# Nanobody substitutions against bacterial arsenate reductase

The site on bacterial arsenate reductase posed a problem of mixed chemistry: small nonpolar side chains lay among charged residues and loop backbone. A binder had to cover the nonpolar patches without stripping water from polar groups that it could not pair. Here the binder was a 120-residue nanobody (VHH). All structures and binding effects described below were inferred by computation, and none was observed experimentally.

Target sequence: MKKAERPSRQTLEELVAKLEDPVEDLVRKDAKFKALGLDAAALVGQPARVVDLLVEHPELLQRPVLVRGDRAIIGRPRERVAPFLR

Starting nanobody: QWQLVESGGGLVQAGGSLRLSCTASGFTLSTRTTGWYRQTAGNEREWVALITTNDGILYADSVKGRFTISRDNAKNTVYLQMNSLKPEDTAVYYCTAPRTAGDPIWGRYWGQGTPVTVSS

Computed backbone of the complex, before any changes:
């Protein structure tokens, strides 16, 4: 459910801290990304830029994101899910 | 055999400074996003700072402007310079890195922790 609640900056920062994948993979590089004139190379390894972007454009958040305690991964491809949950 | 060892903790008065070190053996920190967490008794670990393989940096709001993370790849070491310390910074400080970058299975390496006490 995503009623009026966009992820806060703090929530995104905590997700980034747990993430085991490259931080830039949290951002979808789809047609909307390109329409905004964004540069994917500028996000590589740049957590502050990723957080800033996703605060402003939460629709670009890559899904699903799996969180387990202090760990998180992007659940793509789906074959990653079972090993992560073991 | 892998190891992460934190050092540099101790007792310091409010307003003082400490520099924590985290040195890895058995694996390379420069290929891993490395971070610092801290923990007080009875509470969950709290994220403090991270540094990526591309030197991207992020801080928790509670430490911005006071703490600086850095890395020395030749020494396989990550540092946390802690300035303007407050009693609220009292905690055991842990460094951490993922076991395997991009591999879906595998948790994080954690050090044993280095205690920091900030007295008023």
């Amino acid at each position: 459910m995503k009623k009026a609640e966009r992820p806060s900056r703090q929530t995104l920062e905590e997700l980034v801290a747990k993430l085991e994948d490259p931080v830039e993979d949290l951002v979808r590089k789809d047609a909307k990304f390109k329409a905004l004139g964004l540069d994917a190379a500028a996000l590589v390894g740049q957590p502050a830029r990723v957080v800033d972007l996703l605060v402003e454009h939460p629709e670009l958040l890559q899904r699903p994101v799996l969180v387990r305690g202090d760990r998180a991964i992007i659940g793509r491809p789906r074959e990653r899910v079972a090993p992560f949950l073991r | 055999q892998w190891q992460l060892v934190e050092s540099g903790g101790g007792l310091v008065q409010a307003g003082g400074s400490l520099r924590l070190s985290c040195t890895a053996s058995g694996f390379t920190l420069s290929t891993r996003t490395t971070g610092w967490y801290r923990q007080t008794a009875g509470n969950e670990r709290e994220w403090v700072a991270l540094i990526t393989t591309n030197d991207g940096i992020l801080y928790a709001d509670s430490v911005k402007g006071r703490f600086t993370i850095s890395r020395d790849n030749a020494k396989n070491t990550v540092y946390l310079q802690m300035n303007s310390l407050k009693p609220e910074d009292t905690a055991v400080y842990y460094c951490t890195a993922p076991r395997t970058a991009g591999d879906p299975i595998w948790g994080r390496y954690w050090g044993q922790g280095t205690p920091v006490t900030v007295s008023s």

Residues are numbered sequentially along each chain, with no antibody numbering scheme. In the starting model, the binder's CDR2 loop supplied most of the interface. Its T52 and G56 hydrogen-bonded to the backbone of target G45, and the backbone of its N54 bonded to target Q46. Binder W47, L50 and L58 together covered target E13, V16, A17, P47 and A48. Target E13 also formed a salt bridge with binder K64 while lying near the like charge of binder D61. Each step was made on the running best and compared with it.

## Step 1: P104→V and G107→K

Together, the CDR3 substitutions P104→V and G107→K were predicted to diminish binding sharply. Binder P104 had only grazed target R71, I73 and R80, and binder G107 had brushed target E20 and R71. The variant could not be placed reliably on the target. Such light contacts did not explain the loss, although replacing a proline and a glycine may have reshaped the loop.

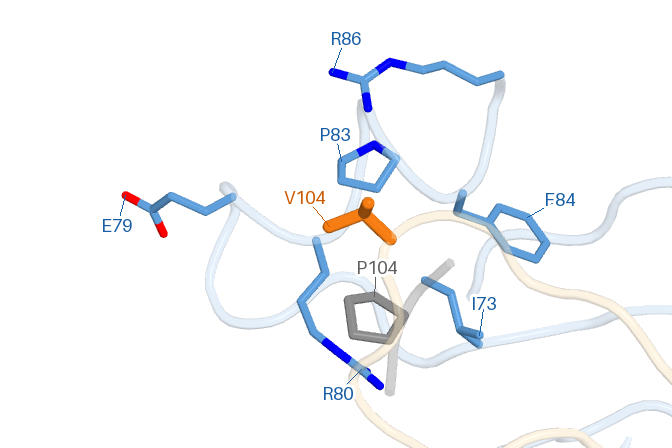
P104→V is overlaid on the earlier pose, with the old side chain gray, the new one orange and target residues including I73, R80 and P83 blue. In every panel, a dashed line is a polar contact in that particular model; some don't hold up in repeat predictions, and the text doesn't count them.

## Step 2: L58→V

Substituting L58→V in CDR2 was predicted to diminish binding greatly. The leucine had rested against target E13, V16, P47 and A48, whereas the valine variant yielded no dependable model of the complex. Valine is shorter and branches next to the backbone, so it probably fitted this patch poorly despite being nonpolar.

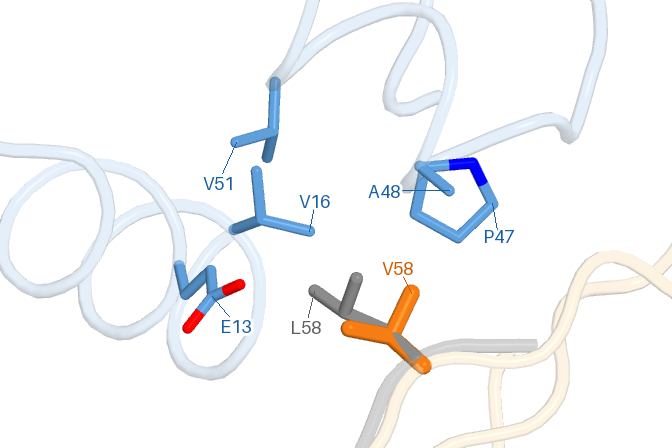
L58→V is shown on the earlier pose beside target E13, V16, P47 and A48.

## Step 3: G56→N and I105→L

G56→N in CDR2, combined with I105→L in CDR3, was predicted to diminish binding by a wide margin. Binder G56 had bonded backbone to backbone with target G45, while binder I105 had scarcely reached target R71 and P83. The variant's placement was uncertain. A side chain at position 56 may have disturbed the backbone pairing, but the two substitutions were not separated.

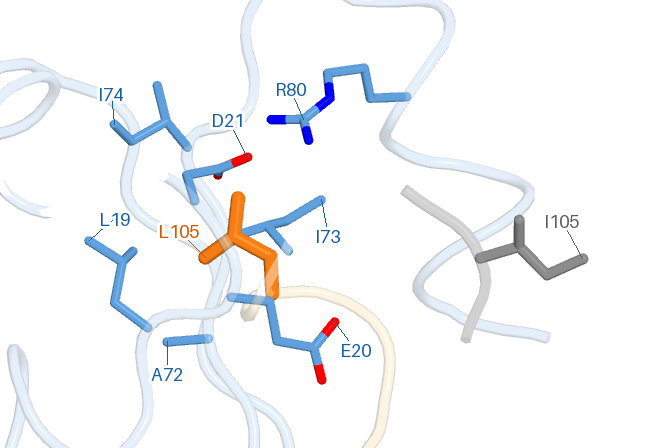
I105→L is superimposed on the earlier pose near target E20, D21, I73 and R80.

## Step 4: I57→P and G107→A

The pairing of I57→P in CDR2 with G107→A in CDR3 was predicted to diminish binding. Both original residues had made only glancing contact, I57 with target P47 and A48, and G107 with target E20 and R71. No trustworthy pose emerged. Each substitution narrows the shapes open to the backbone, so either could have strained its loop.

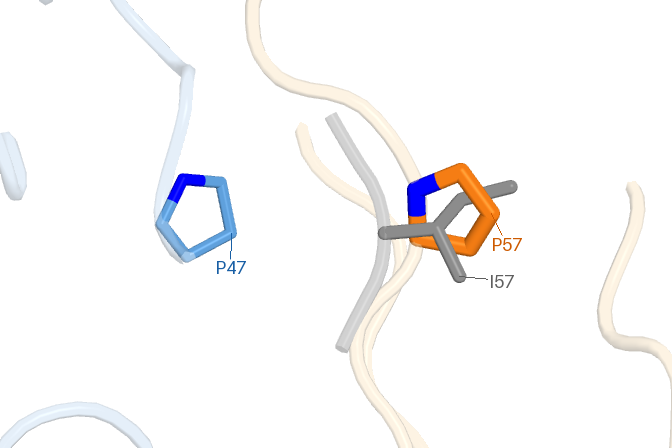
I57→P is drawn on the earlier pose next to target P47.

## Step 5: G56→L

On its own, G56→L in CDR2 was predicted to diminish binding severely. The glycine had paired with the backbone of target G45, and the leucine variant had no well-defined position on the target. Glycine permits close approach and unusual backbone angles, either of which this pairing may have needed. The starting design remained the running best.

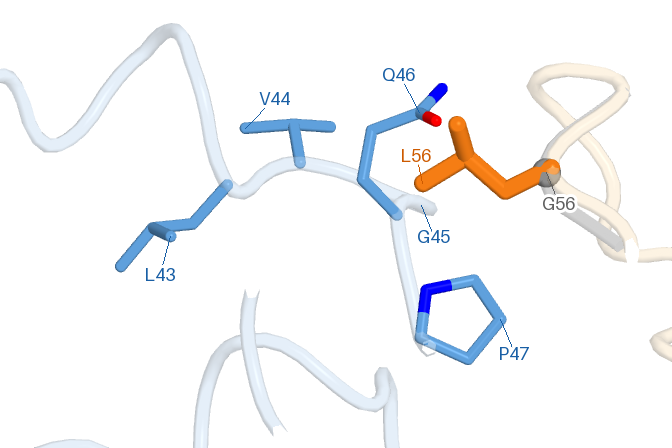
G56→L is overlaid on the earlier pose alongside target V44, G45, Q46 and P47.

## Step 6: T52→G and I105→P

T52→G in CDR2 and I105→P in CDR3 were jointly predicted to boost binding greatly, and both were carried forward. Binder T52 had lain against target G45 and P47 and bonded to the G45 backbone, whereas glycine only skimmed them. Binder P105 made no lasting contact where isoleucine had grazed target R71 and P83.

The gains appeared elsewhere: binder W47 met target E14, binder N54 bonded to the backbone of target V44, and binder P98 settled against target E20. Meanwhile, binder L50 left target P47, binder L58 left target V16, and the salt bridge from binder K64 to target E13 disappeared. A less crowded CDR2 or a stiffer CDR3 may have let the nanobody reseat, but neither substitution could be credited alone.

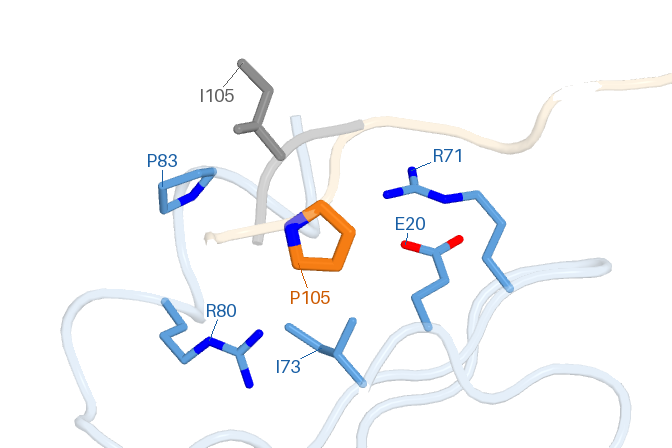
I105→P is shown with target E20, R71, I73, R80 and P83.

## Step 7: P98→N

In CDR3, P98→N was predicted to diminish binding. Proline had leaned on target E20, while asparagine hydrogen-bonded to the backbone of target L19. Binder R108 also gained a bond to the backbone of target A17. These bonds apparently did not repay the loss of proline's packing or rigidity, perhaps because polar groups must give up water to form them.

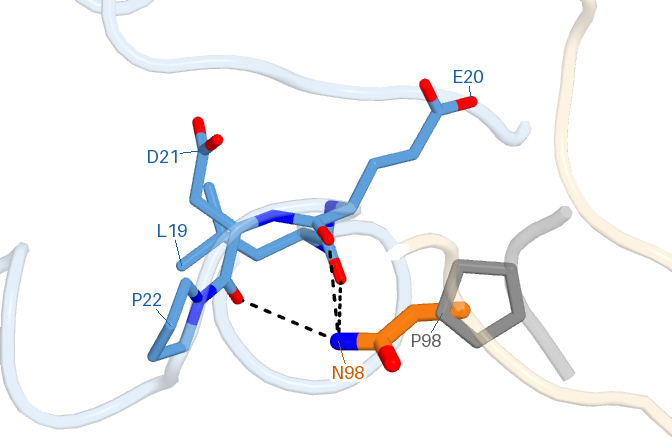
P98→N appears beside target L19, E20, D21 and P22.

## Step 8: D103→G

The CDR3 substitution D103→G was predicted to boost binding and joined the running best. The aspartate had held no stable contact, and the glycine only lightly touched target D21 and R80. Binder R108 gained hydrogen bonds to the backbone of target A17 and L19, while binder N54 lost its bond to target V44. The benefit may have come from a more adaptable loop, or from removing a negative charge near the target's acidic E20 and D21.

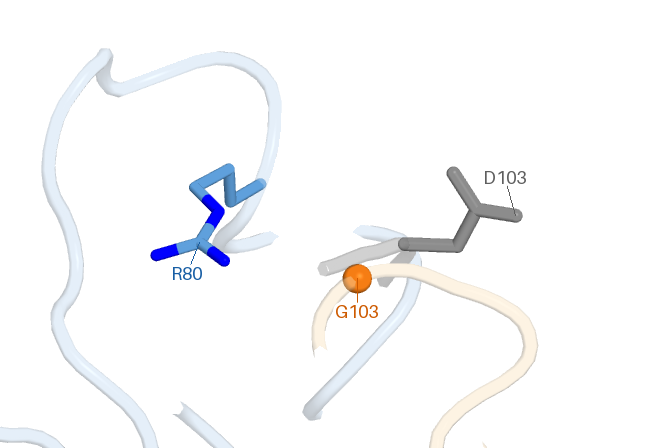
D103→G is shown near target R80.

## Step 9: G52→S

G52→S in CDR2 was predicted to leave binding essentially unchanged, so the running best kept its glycine. Serine sat more snugly against target G45 and P47. Binder Y37 and L50 gained contact with target A17 and P47, respectively, and binder N54 regained its bond to the backbone of target V44, but binder T33 parted from target V23. The position seemed to tolerate a small side chain without profiting from it.

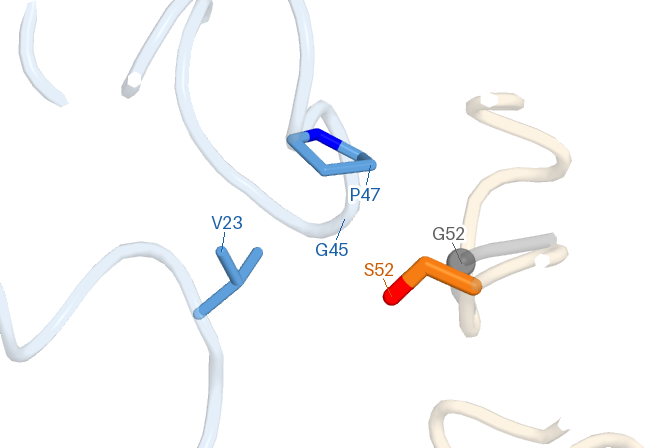
G52→S is drawn with target V23, G45 and P47.

## Step 10: L58→K

Introducing L58→K in CDR2 was predicted to diminish binding steeply. Leucine had covered target E13, P47 and A48, and the lysine variant gave no credible complex. Although E13 offered an opposite charge, the cost of placing a charged group against nonpolar P47 and A48 probably outweighed any attraction.

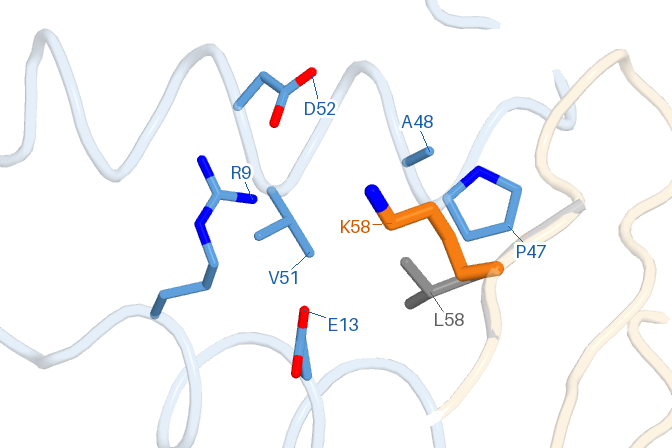
L58→K is set on the earlier pose among target E13, P47, A48 and V51.

## Step 11: G56→N and W106→Y

Combining G56→N in CDR2 with W106→Y in CDR3 was predicted to diminish binding. Binder N56 gave up glycine's pairing with target G45, lying instead against target Q46, P47 and A48 and bonding to the A48 backbone. The neighbouring bonds shifted: binder T53 and N54 now paired with the backbone of target G45, and N54 exchanged its bond to target Q46 for one to V44. Binder L58 and T33 lost contact with target P47 and V23, respectively.

Binder W106 had spread across target D21, I73, R80, P83 and F84. Tyrosine stayed against I73, P83 and F84 and hydrogen-bonded to R80. Either the rearranged CDR2 or the changed ring could have been responsible.

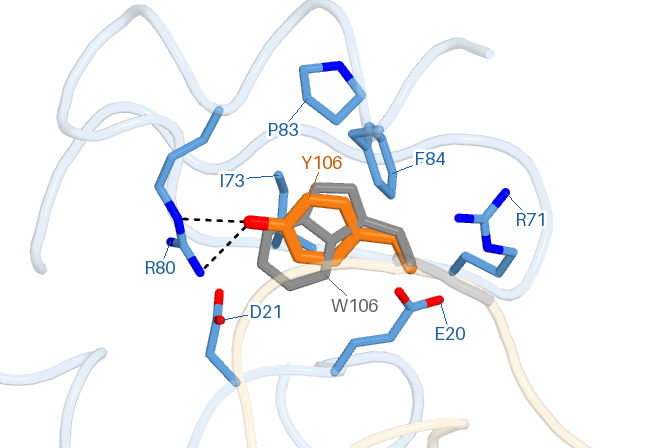
W106→Y is shown with target D21, I73, R80, P83 and F84.

## Step 12: G52→M and W106→V

With G52→M in CDR2 and W106→V in CDR3, predicted binding diminished drastically. Binder G52 had just reached target G45 and P47, and binder W106 had covered the patch around target I73, P83 and F84. The variant could not be positioned with confidence. Methionine may have been too large for a space that accepted serine, though a cost from valine could not be excluded.

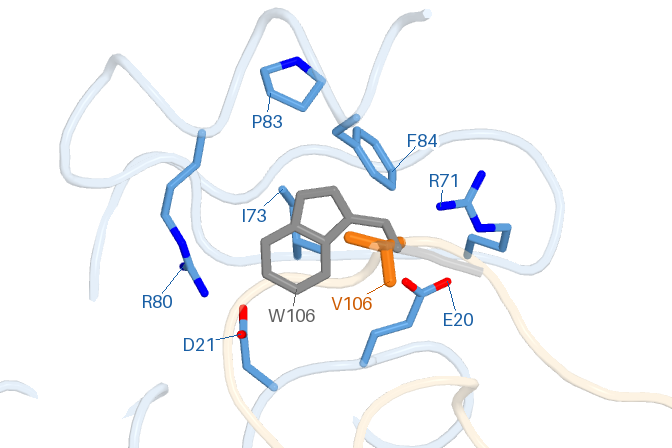
W106→V is overlaid on the earlier pose near target I73, R80, P83 and F84.

## Step 13: L58→N

The substitution L58→N in CDR2 was predicted to diminish binding. Asparagine hydrogen-bonded to target E13 and stayed against A48, but lacked leucine's contact with P47. Binder Y37, L50 and R108 gained contacts with target A17, P47 and K18, respectively. The neutral amide could evidently be accommodated, yet it seemed a poor trade for leucine's nonpolar surface.

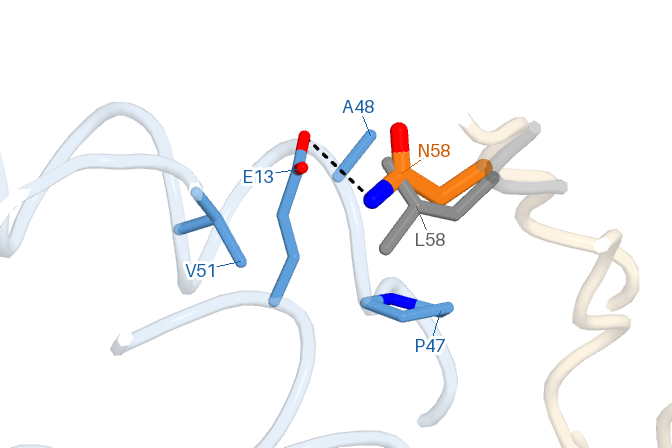
L58→N appears with target E13, P47, A48 and V51.

## Step 14: L58→R

At the same CDR2 position, L58→R was predicted to diminish binding heavily. Where leucine had fitted against target E13, P47 and A48, arginine produced no reliable pose. As with lysine, a long, charged side chain appeared ill suited to this patch, despite the nearby glutamate.

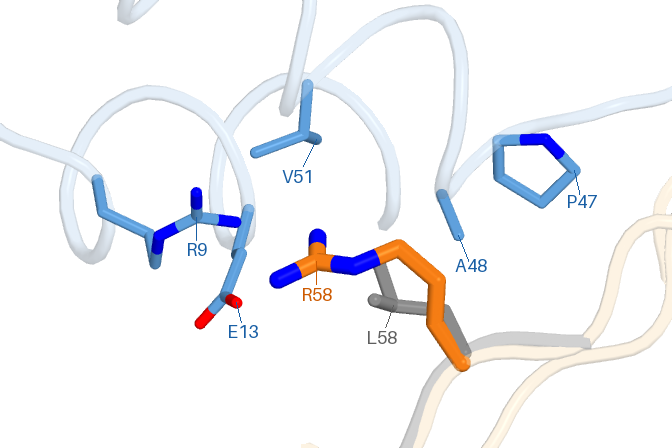
L58→R is superimposed on the earlier pose beside target R9, E13, P47 and A48.

## Step 15: P98→N and R108→I

The CDR3 pair P98→N and R108→I was predicted to diminish binding strongly. Binder N98 lay against target E20, as proline had. Binder R108 had hydrogen-bonded to the backbone of target A17, K18 and L19 and rested on target R71, whereas isoleucine, whose side chain cannot donate such bonds, simply abutted E20. Binder W106 also lost target P83 and F84, and binder T33 lost target V23. P98→N alone had cost less, which suggested that R108→I added to the damage, although that comparison involved an earlier running best.

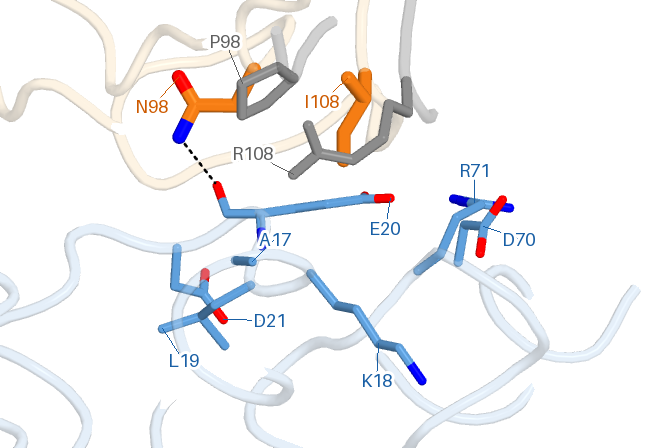
R108→I and P98→N are shown with target A17, K18, L19, E20 and R71.

## Step 16: W106→D

W106→D in CDR3 was predicted to boost binding, and the variant became the running best. Tryptophan's broad contact with target D21, I73, R80, P83 and F84 gave way to a hydrogen bond from the binder's D106 backbone to target E20. Binder P105 now pressed against target E20 and I73, and binder Y37 against target A17. Binder T33 lost target V23, and binder R108 lost its bonds to target A17 and L19.

The aspartate side chain had no evident partner, so its own contacts did not explain the gain. Removing the bulky ring may have allowed CDR3 to settle differently around P105.

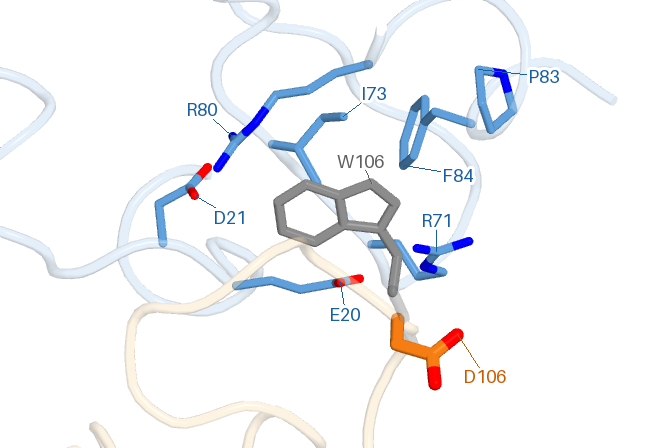
W106→D is drawn among target E20, D21, I73, R80, P83 and F84.

## Step 17: G56→H

G56→H in CDR2 was predicted to diminish binding sharply and was not kept. The glycine had still been paired with the backbone of target G45, and no convincing complex was found with histidine. Like the leucine result, this suggested that the close backbone approach left little tolerance for a side chain.

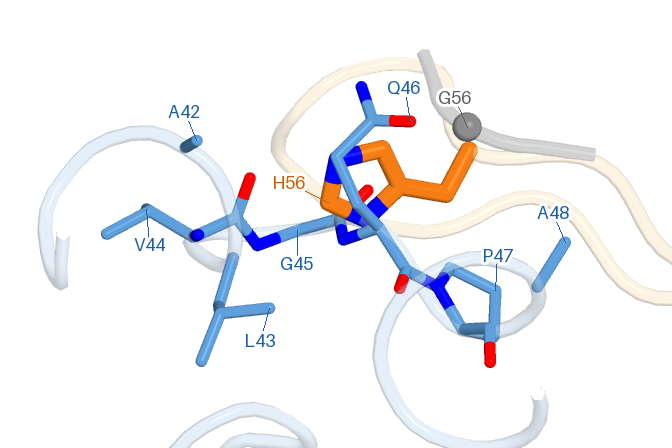
G56→H is placed on the earlier pose alongside target V44, G45, Q46 and P47.

## The overall best design

The best-ranked variant was that of step 16, which carried T52→G, D103→G, I105→P and W106→D. Together, these substitutions were predicted to boost binding greatly over the start, and the interface was modelled with confidence.

Final nanobody: QWQLVESGGGLVQAGGSLRLSCTASGFTLSTRTTGWYRQTAGNEREWVALIGTNDGILYADSVKGRFTISRDNAKNTVYLQMNSLKPEDTAVYYCTAPRTAGGPPDGRYWGQGTPVTVSS

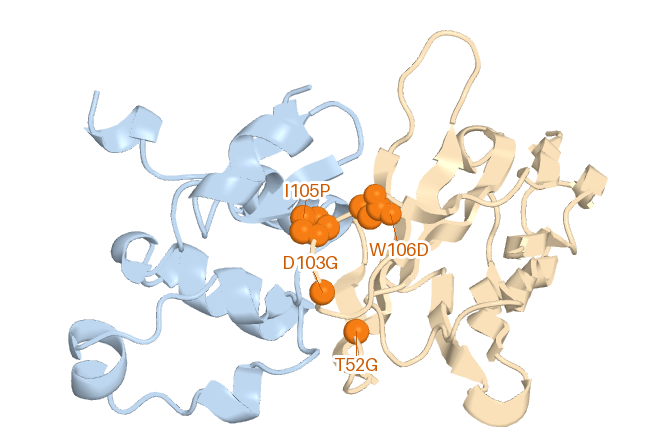
The whole final complex is shown with the target pale blue, the binder pale orange and the side chains that differ from the start as orange spheres.

## What this target wants from a binder

The predictions favored nonpolar and aromatic cover for target E13, E14, V16, A17, P47 and A48, supplied by binder Y37, W47, L50 and L58. Of these, only position 58 was varied, and leucine outranked valine, asparagine, lysine and arginine. At target G45 and Q46, the models favored backbone hydrogen bonds from binder G56 and N54, with glycine at position 56 and glycine or serine at 52.

In CDR3, the favored arrangement centred on target E20. Binder P98 and P105 lay against it, with P105 also reaching target I73 and R80, while the backbones of binder D106 and G107 bonded to it. Glycine was preferred to aspartate at 103, and aspartate to tryptophan at 106. Binder R108 bonded to the backbone of target K18, so a hydrogen-bond donor probably suited that position. From the binder's framework, R45 formed a salt bridge with target D70, and W110 rested against the same residue.

The predictions argued against adding a side chain at binder position 56, shortening or charging 58, and replacing P98 with asparagine. Bulk at 52 and changes to I57, P104, G107 or R108 also looked unfavorable, but only in paired substitutions. Overall, they favored close-fitting loops rich in glycine and proline, and extra hydrogen bonds or broader side-chain contact did not reliably raise predicted binding.